# Editing a nanobody against a DUF3168 domain-containing protein

This site on a DUF3168 domain-containing protein mixes acidic and polar side chains with small hydrophobic patches. A binder has to cover the nonpolar surface while replacing the hydrogen bonds that polar groups lose when water is displaced. All structures and binding effects described here were predicted by a model, and none was measured.

Target sequence: MKKTDFVNALSELDIPINEGQSSVNNASKYPRIVFWEIAWDDKLASDDVYITIETIQVSFFSRKPRHDKLLELRDIMRKLGLHPTIYHEYVEEKNKDRNYYHSYFTVELEVDNDE

Starting nanobody: EVQLVESGGGVVQPGGSLRLSCAASGFTSGFDRPYWYRQAAGIERELIAAIRTIGDITYVDSVKGRFTISRDNSENTMYLQMNSLRAEDTGLYYCARRQVTFDEPTGDIEPELSWGQGTLVTVSS

Computed backbone of the complex, before any changes:
């Protein structure tokens, strides 16, 4: 699966999405997604052809557990043929009005050399 | 540049049917994510039907069972079959192609829509 198709599928949740970190505009919005590449792994697929495996972390931030958009995100992953383990944590801030849930997982995508 | 041209609009009586077409030019690979929107007077454009990236077809509740979205990649064309039309369906109908873009100043991932000029559907007795 191409990374662009994966990002397009995420975008169909109609919530803010950033690569790397939330923008100033998005950082206070809930729910939202941030994703970034955490690993590249070149593997020899045949004699002189390499396939790059990208590991991408997807982070979902929300104000409540089991958010409807999180459940939709899981369904989108399943329809893409991906079945990641999703981890959840509750993050407490000094200002309790800023507490949030962080749900995250990783996926591996194959990337062509001419991408 | 992508160009989208809608056709098939017209005047029809309640209960009638129309088939809208959207032809694309400037694409090399046909329609990937066809979308239909409509706009009644004084109202924002409303998404009514889509074939999503994951292959699912979605409809807004008001058109489910009456409208059918389809595509023909060999003709670089998508369609909206509208049956059992009601007065409330009157409006300007747009096809759209949706892709995401990366906004470099902010790092935001934004949907980018390419629109046609629209085709008018009038349902009146």
């Amino acid at each position: 699966m191409k990374k662009t198709d994966f990002v397009n599928a995420l975008s169909e949740l109609d919530i803010p999405i950033n690569e790397g970190q939330s923008s100033v505009n998005n950082a206070s919005k809930y729910p939202r997604i941030v994703f970034w590449e955490i690993a590249w792994d070149d593997k020899l697929a045949s004699d002189d052809v390499y396939i790059t495996i990208e590991t991408i972390q997807v982070s979902f931030f929300s104000r409540k557990p089991r958010h409807d958009k999180l459940l939709e995100l899981r369904d989108i992953m399943r329809k893409l043929g991906l079945h990641p383990t999703i981890y959840h944590e509750y993050v407490e801030e000094k200002n309790k009005d800023r507490n949030y849930y962080h749900s995250y997982f990783t996926v591996e995508l194959e990337v062509d050399n001419d991408e | 540049e992508v160009q989208l041209v809608e056709s098939g609009g017209g005047v029809v009586q309640p209960g009638g049917s129309l088939r809208l077409s959207c032809a694309a030019s400037g694409f090399t690979s046909g329609f990937d994510r066809p979308y239909w929107y409509r706009q009644a007077a004084g109202i924002e454009r409303e998404l009514i039907a889509a074939i999503r990236t994951i292959g699912d077809i979605t409809y807004v509740d008001s058109v489910k069972g009456r409208f059918t979205i389809s595509r023909d990649n060999s003709e670089n064309t998508m369609y909206l079959q509208m049956n059992s039309l009601r007065a409330e369906d009157t409006g300007l109908y747009y096809c759209a192609r949706r892709q995401v873009t990366f906004d470099e100043p902010t790092g935001d991932i934004e949907p980018e829509l390419s629109w046609g000029q629209g085709t008018l559907v009038t349902v009146s007795s």

Numbering runs sequentially along each chain rather than by an antibody scheme, and residues belong to the nanobody unless marked as the target's. Each variant was built on, and compared with, the best design so far, called the template.

## R33G/T53N/T106L/D108L

R33G/T53N/T106L/D108L made binding far less likely, by the model. In the template, T53 of CDR2 hydrogen-bonded to target E12, and D108 of CDR3 to target N18, S23 and N26. Leucine's side chain cannot make such bonds, which may have mattered, but the variant could not be placed reliably.

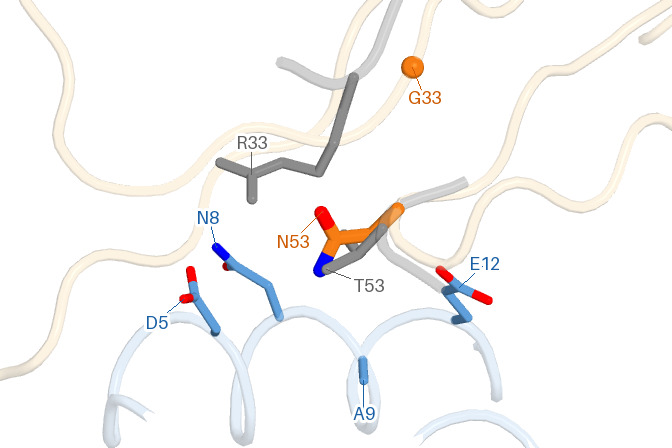
T53N and R33G near target D5, N8 and E12, with old side chains gray, new ones orange and target residues blue. Each close-up shows one of several predicted models, with close polar atoms joined by dashes; the text follows the consensus of the predictions, so the two can differ.

## R33S/T53W/D108H

The model rated R33S/T53W/D108H less likely to bind. The same two hydrogen-bonding residues gave way to bulkier rings. Crowding was one possible cause, though no dependable structure emerged to show it.

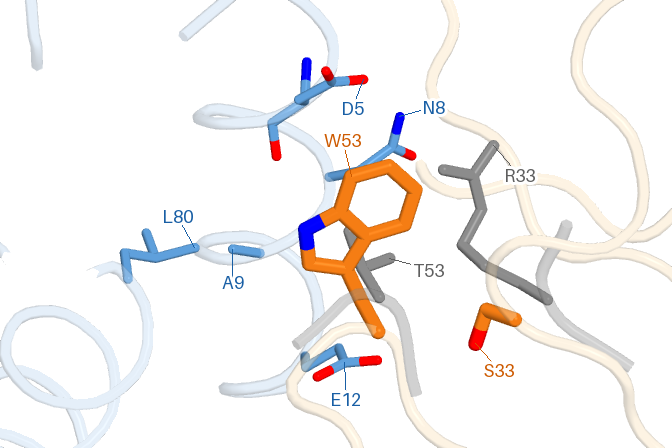
T53W and R33S beside target N8, A9 and E12.

## R33T/Q99H/F102K/D108E

R33T/Q99H/F102K/D108E was predicted more likely to bind and became the template. Where F102 in CDR3 had only grazed target E19, K102 lay against it and formed a salt bridge. E108 kept a hydrogen bond to target S23 alone, while T33 and H99 stayed peripheral. The new charge pair plausibly helped, although it was not tested alone.

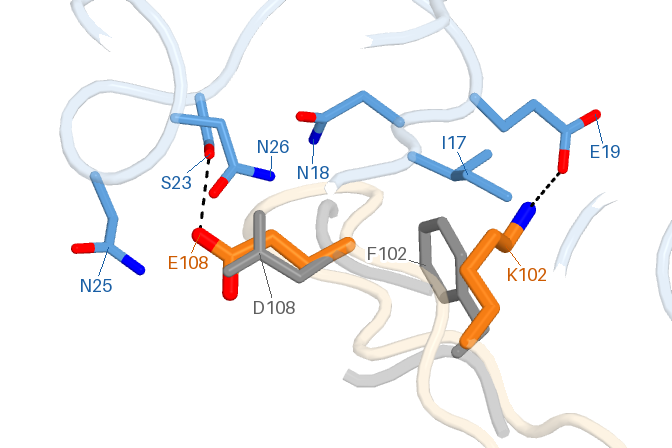
D108E and F102K with target N18, E19, S23 and N26.

## T53V/R98S/E108N/P111S

With T53V/R98S/E108N/P111S, predicted binding became less likely. R98 in CDR3 had hydrogen-bonded to target N8 and S11 and leaned against target E12, whereas the short serine made no lasting contact. That loss probably outweighed the bonds N108 gained to target N18 and N26.

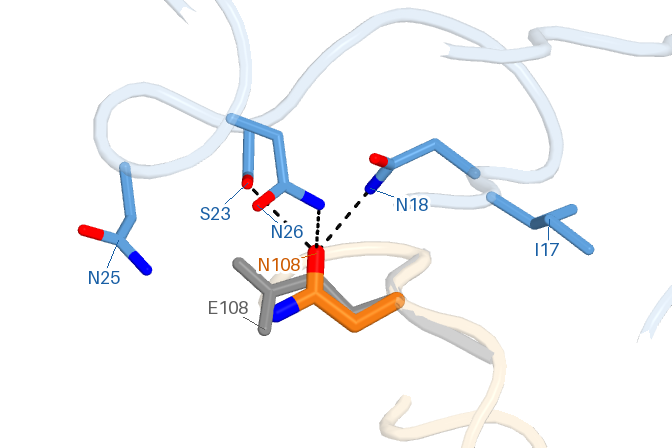
E108N among target N18, S23 and N26.

## F31R/R98H/I109N

F31R/R98H/I109N was far less likely to bind, by the model, and had no trustworthy placement. I109 in CDR3 had covered target V7, I17 and F35, and F31 in CDR1 had rested on target L80. Polar replacements presumably suited these hydrophobic surfaces poorly, and R98 was removed as well.

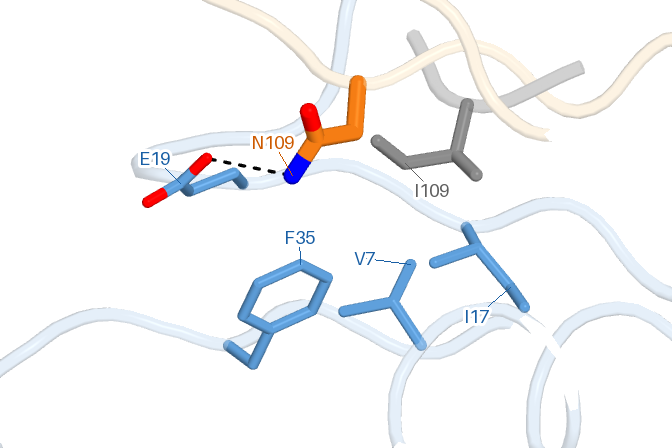
I109N facing target V7, I17 and F35.

## I54N/K102P/P111I

The computed likelihood of binding fell sharply with I54N/K102P/P111I. I54 in CDR2 had nestled against target I76 and K79, and K102 had paired with target E19. Proline removed that charge and may have distorted CDR3, but the complex was too uncertain to interpret.

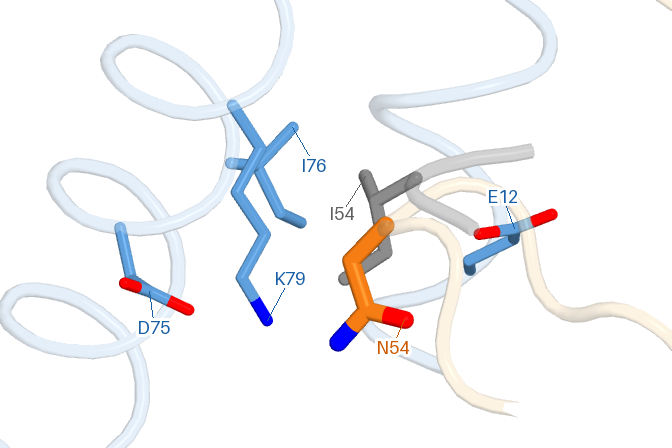
I54N near target I76 and K79, with the variant laid onto the earlier design's pose.

## G30T/F31L/D32N

G30T/F31L/D32N was more likely to bind, by the model, and was carried forward. G30 had made no stable contact, but T30 hydrogen-bonded to target D5 through both backbone and side chain. L31 traded the phenylalanine's contact with target L80 for packing and a backbone bond to target D5, while N32 stayed clear. CDR1 appeared to benefit from gathering donors around one carboxylate.

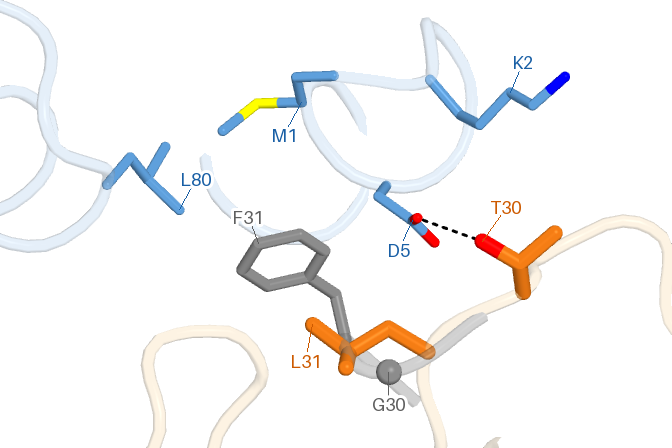
F31L and G30T with target M1, D5 and L80.

## S29I/D56M/K102R/G107V

The model judged S29I/D56M/K102R/G107V much less likely to bind and found no convincing arrangement. S29 had hydrogen-bonded to target D5, and D56 had formed a salt bridge with target K79, roles that nonpolar side chains cannot fill. Valine may also have strained the backbone where G107 bonded to target E19.

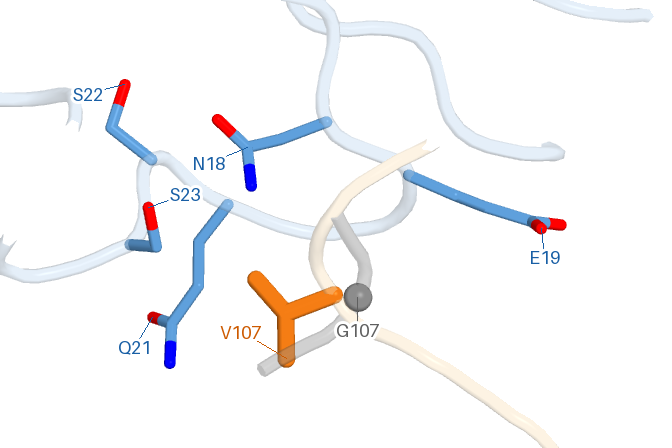
G107V beside target N18, E19 and Q21.

## T28I/L31Y/T33N

T28I/L31Y/T33N lowered the predicted chance of binding. Y31 settled against target M1 and L80, and both it and T30 lost their bonds to target D5. A new bond from N32 to target N8 apparently did not make up for releasing the aspartate.

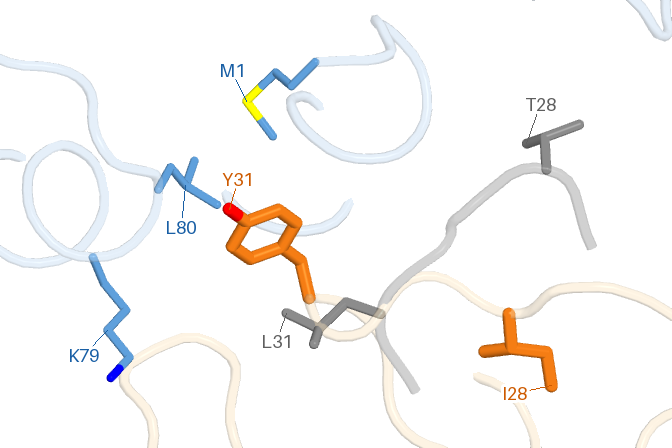
L31Y and T28I with target M1, K79 and L80, the old binder laid onto the new pose.

## T30N/R52F/I54T/K102L

T30N/R52F/I54T/K102L was about as likely to bind as the template, by the model, and was not adopted. Salt bridges from R52 to target E12 and from K102 to target E19 disappeared, as did the bonds from T30 to target D5. F52 still lay against target E12, and T54 against target I76 and K79. The contacts did not explain why these losses were tolerated.

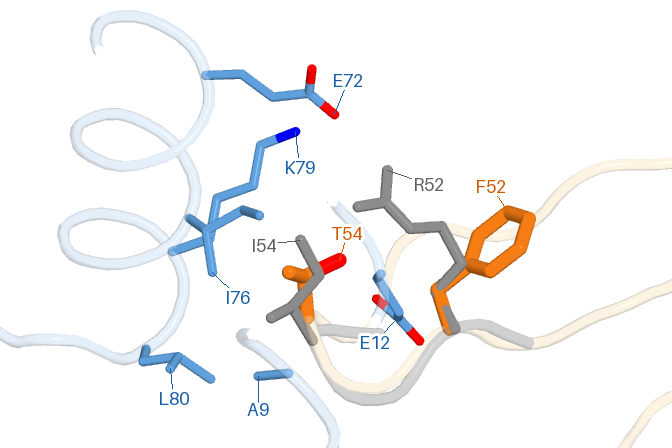
I54T and R52F near target E12, I76 and K79.

## R98H/H99Y/G107N/I109M

Binding was computed to be far less likely for R98H/H99Y/G107N/I109M. H98 merely brushed target N8, losing the arginine's hydrogen bonds to target N8 and S11. M109 retained the backbone pairing with target I17 but no longer reached target V7. Histidine's shorter reach and usually neutral ring were plausible contributors.

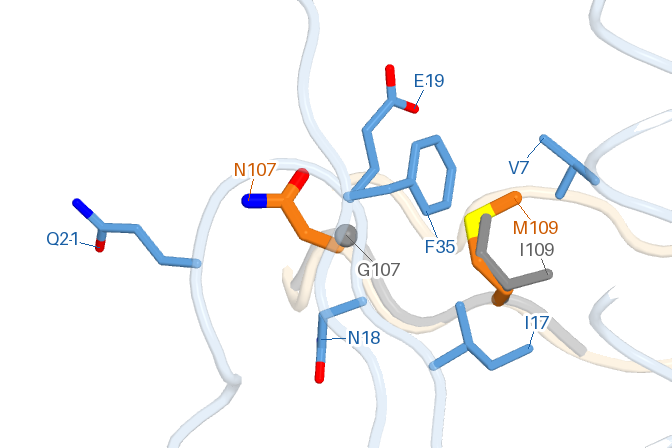
I109M and G107N with target V7, I17, E19 and F35.

## I54V/D56S/K102Y

I54V/D56S/K102Y left the nanobody much less likely to bind in the model. S56 and Y102 gave up the salt bridges to target K79 and E19, respectively, and V54 lost target I76. Since an earlier variant had tolerated losing K102, suspicion fell on the CDR2 edits or on tyrosine itself.

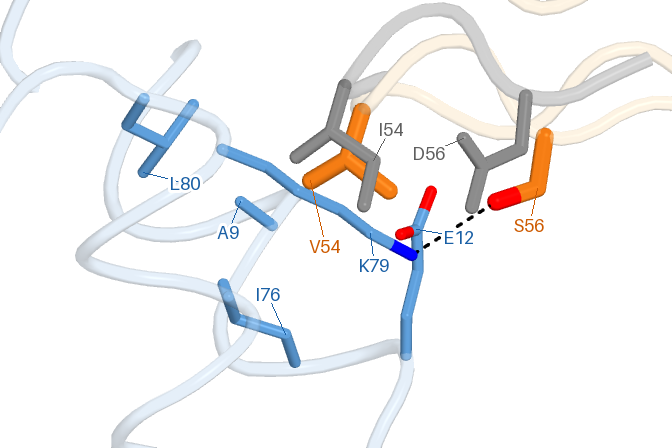
I54V and D56S beside target I76, K79 and L80.

## P34S/T53V/I54T

P34S/T53V/I54T raised the modelled likelihood of binding and became the template. V53 kept close contact with target A9 and E12 but shed the threonine's hydrogen bonds, and T54 still met target I76 and K79. S34 made no stable contact, yet T28 gained a backbone bond to target T4, and S29 packed against target T4 and D5. Removing proline may have let CDR1 settle, though no variant isolated this.

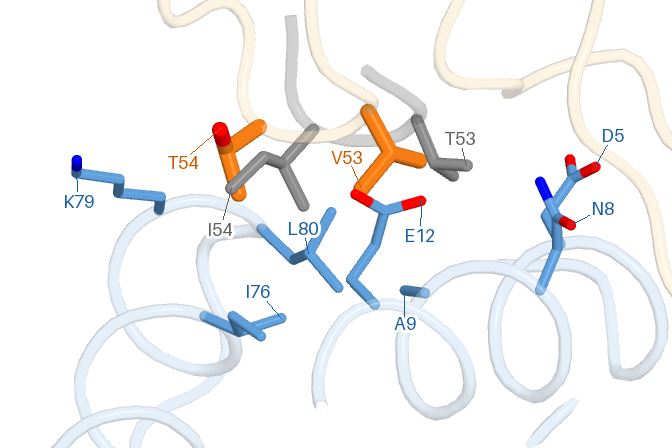
T53V and I54T with target A9, E12, I76 and K79.

## S29N/T54K/R98H/E108T

By the model, S29N/T54K/R98H/E108T was far less likely to bind. In the template, R98 formed salt bridges with target E12 and D14, which histidine would struggle to replace. K54 may also have repelled target K79, but no reliable complex was available to check either idea.

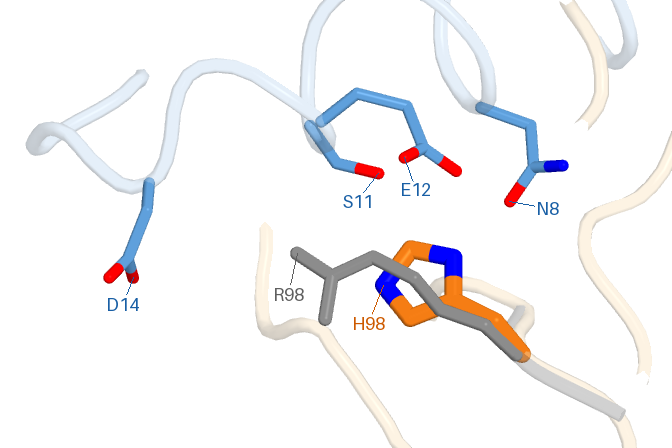
R98H near target S11, E12 and D14.

## L31I/V53L/T54A

L31I/V53L/T54A came out less likely to bind in the prediction. I31 and L53 preserved their predecessors' contacts, but A54 lost target I76, and D56 no longer packed against target K79. Alanine may have been too small to support this side of CDR2.

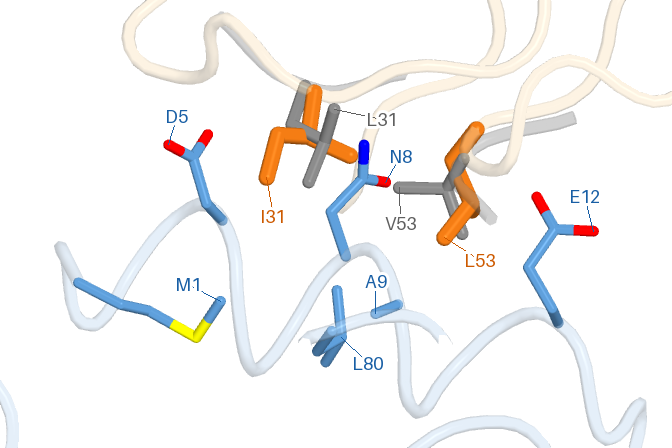
L31I and V53L with target D5, A9, E12 and L80.

## T30S/N32P/K102V/E110T

For T30S/N32P/K102V/E110T, the model found binding less likely. S30 and L31 lost their hydrogen bonds to target D5, although S29 gained one, and V102 could not pair with target E19. Serine retains a hydroxyl, so the nearby proline may have contributed by reshaping CDR1.

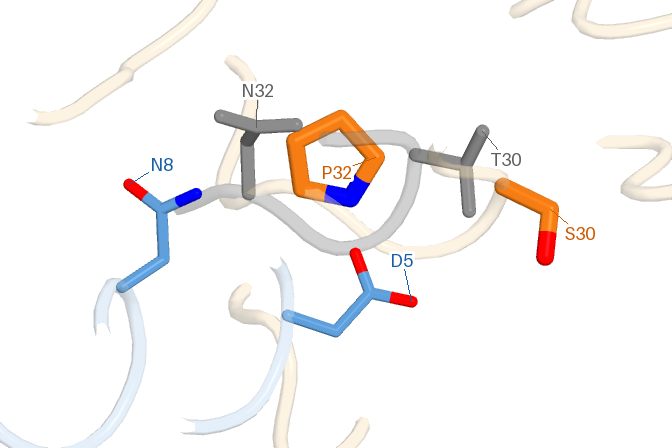
T30S and N32P beside target D5 and N8.

## L31K/T54S/G107E

L31K/T54S/G107E was predicted less likely to bind. K31 kept the leucine's contacts, S54 exchanged target I76 for target L80, and R52 lost its salt bridge to target E12. E107 maintained the backbone bond with target E19 but brought a negative charge close to it, suggesting repulsion.

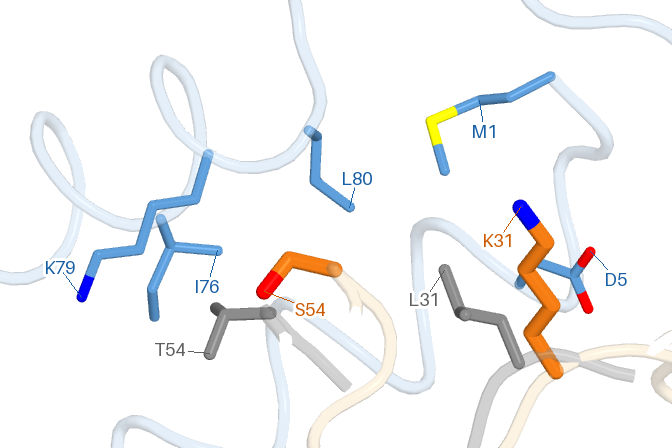
L31K and T54S near target D5, I76, K79 and L80.

## G30T/F31L/D32N/R33T/P34S/T53V/I54T/Q99H/F102K/D108E

The best design carried these edits. By the model, it was far more likely to bind than the starting nanobody, and its interface was predicted with confidence.

Final nanobody: EVQLVESGGGVVQPGGSLRLSCAASGFTSTLNTSYWYRQAAGIERELIAAIRVTGDITYVDSVKGRFTISRDNSENTMYLQMNSLRAEDTGLYYCARRHVTKDEPTGEIEPELSWGQGTLVTVSS

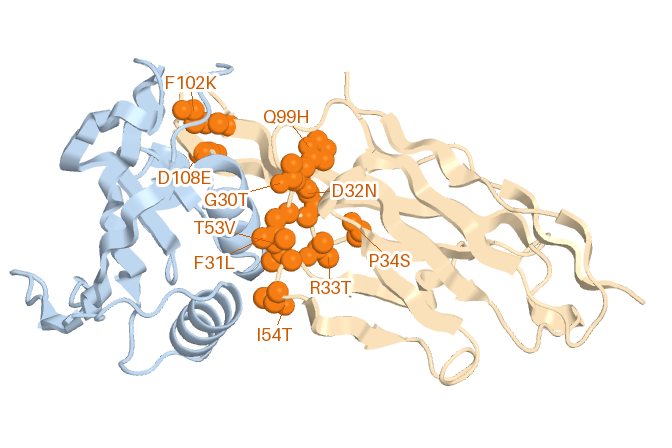
The final complex, with the target pale blue, the nanobody pale orange and side chains changed from the start as orange spheres.

## What this target wanted from a binder

In CDR3, the predictions favored a long, positive arginine at 98 for target S11, E12 and D14, and a hydrophobic isoleucine at 109 for target V7, I17 and F35. Glycine at 107 and a polar residue at 108 suited the region around target E19 and S23. Lysine at 102 complemented target E19, although one variant lost that pair without a net cost.

In CDR1, the favored arrangement had T30 and L31 offering hydrogen bonds to target D5. In CDR2, it had compact, beta-branched residues at 53 and 54, with aspartate at 56 opposite target K79.

The predictions argued against shortening R98, making 109 polar, neutralizing D56, enlarging G107, or introducing proline at 32 or 102. Because every variant combined several edits, these preferences remained inferences.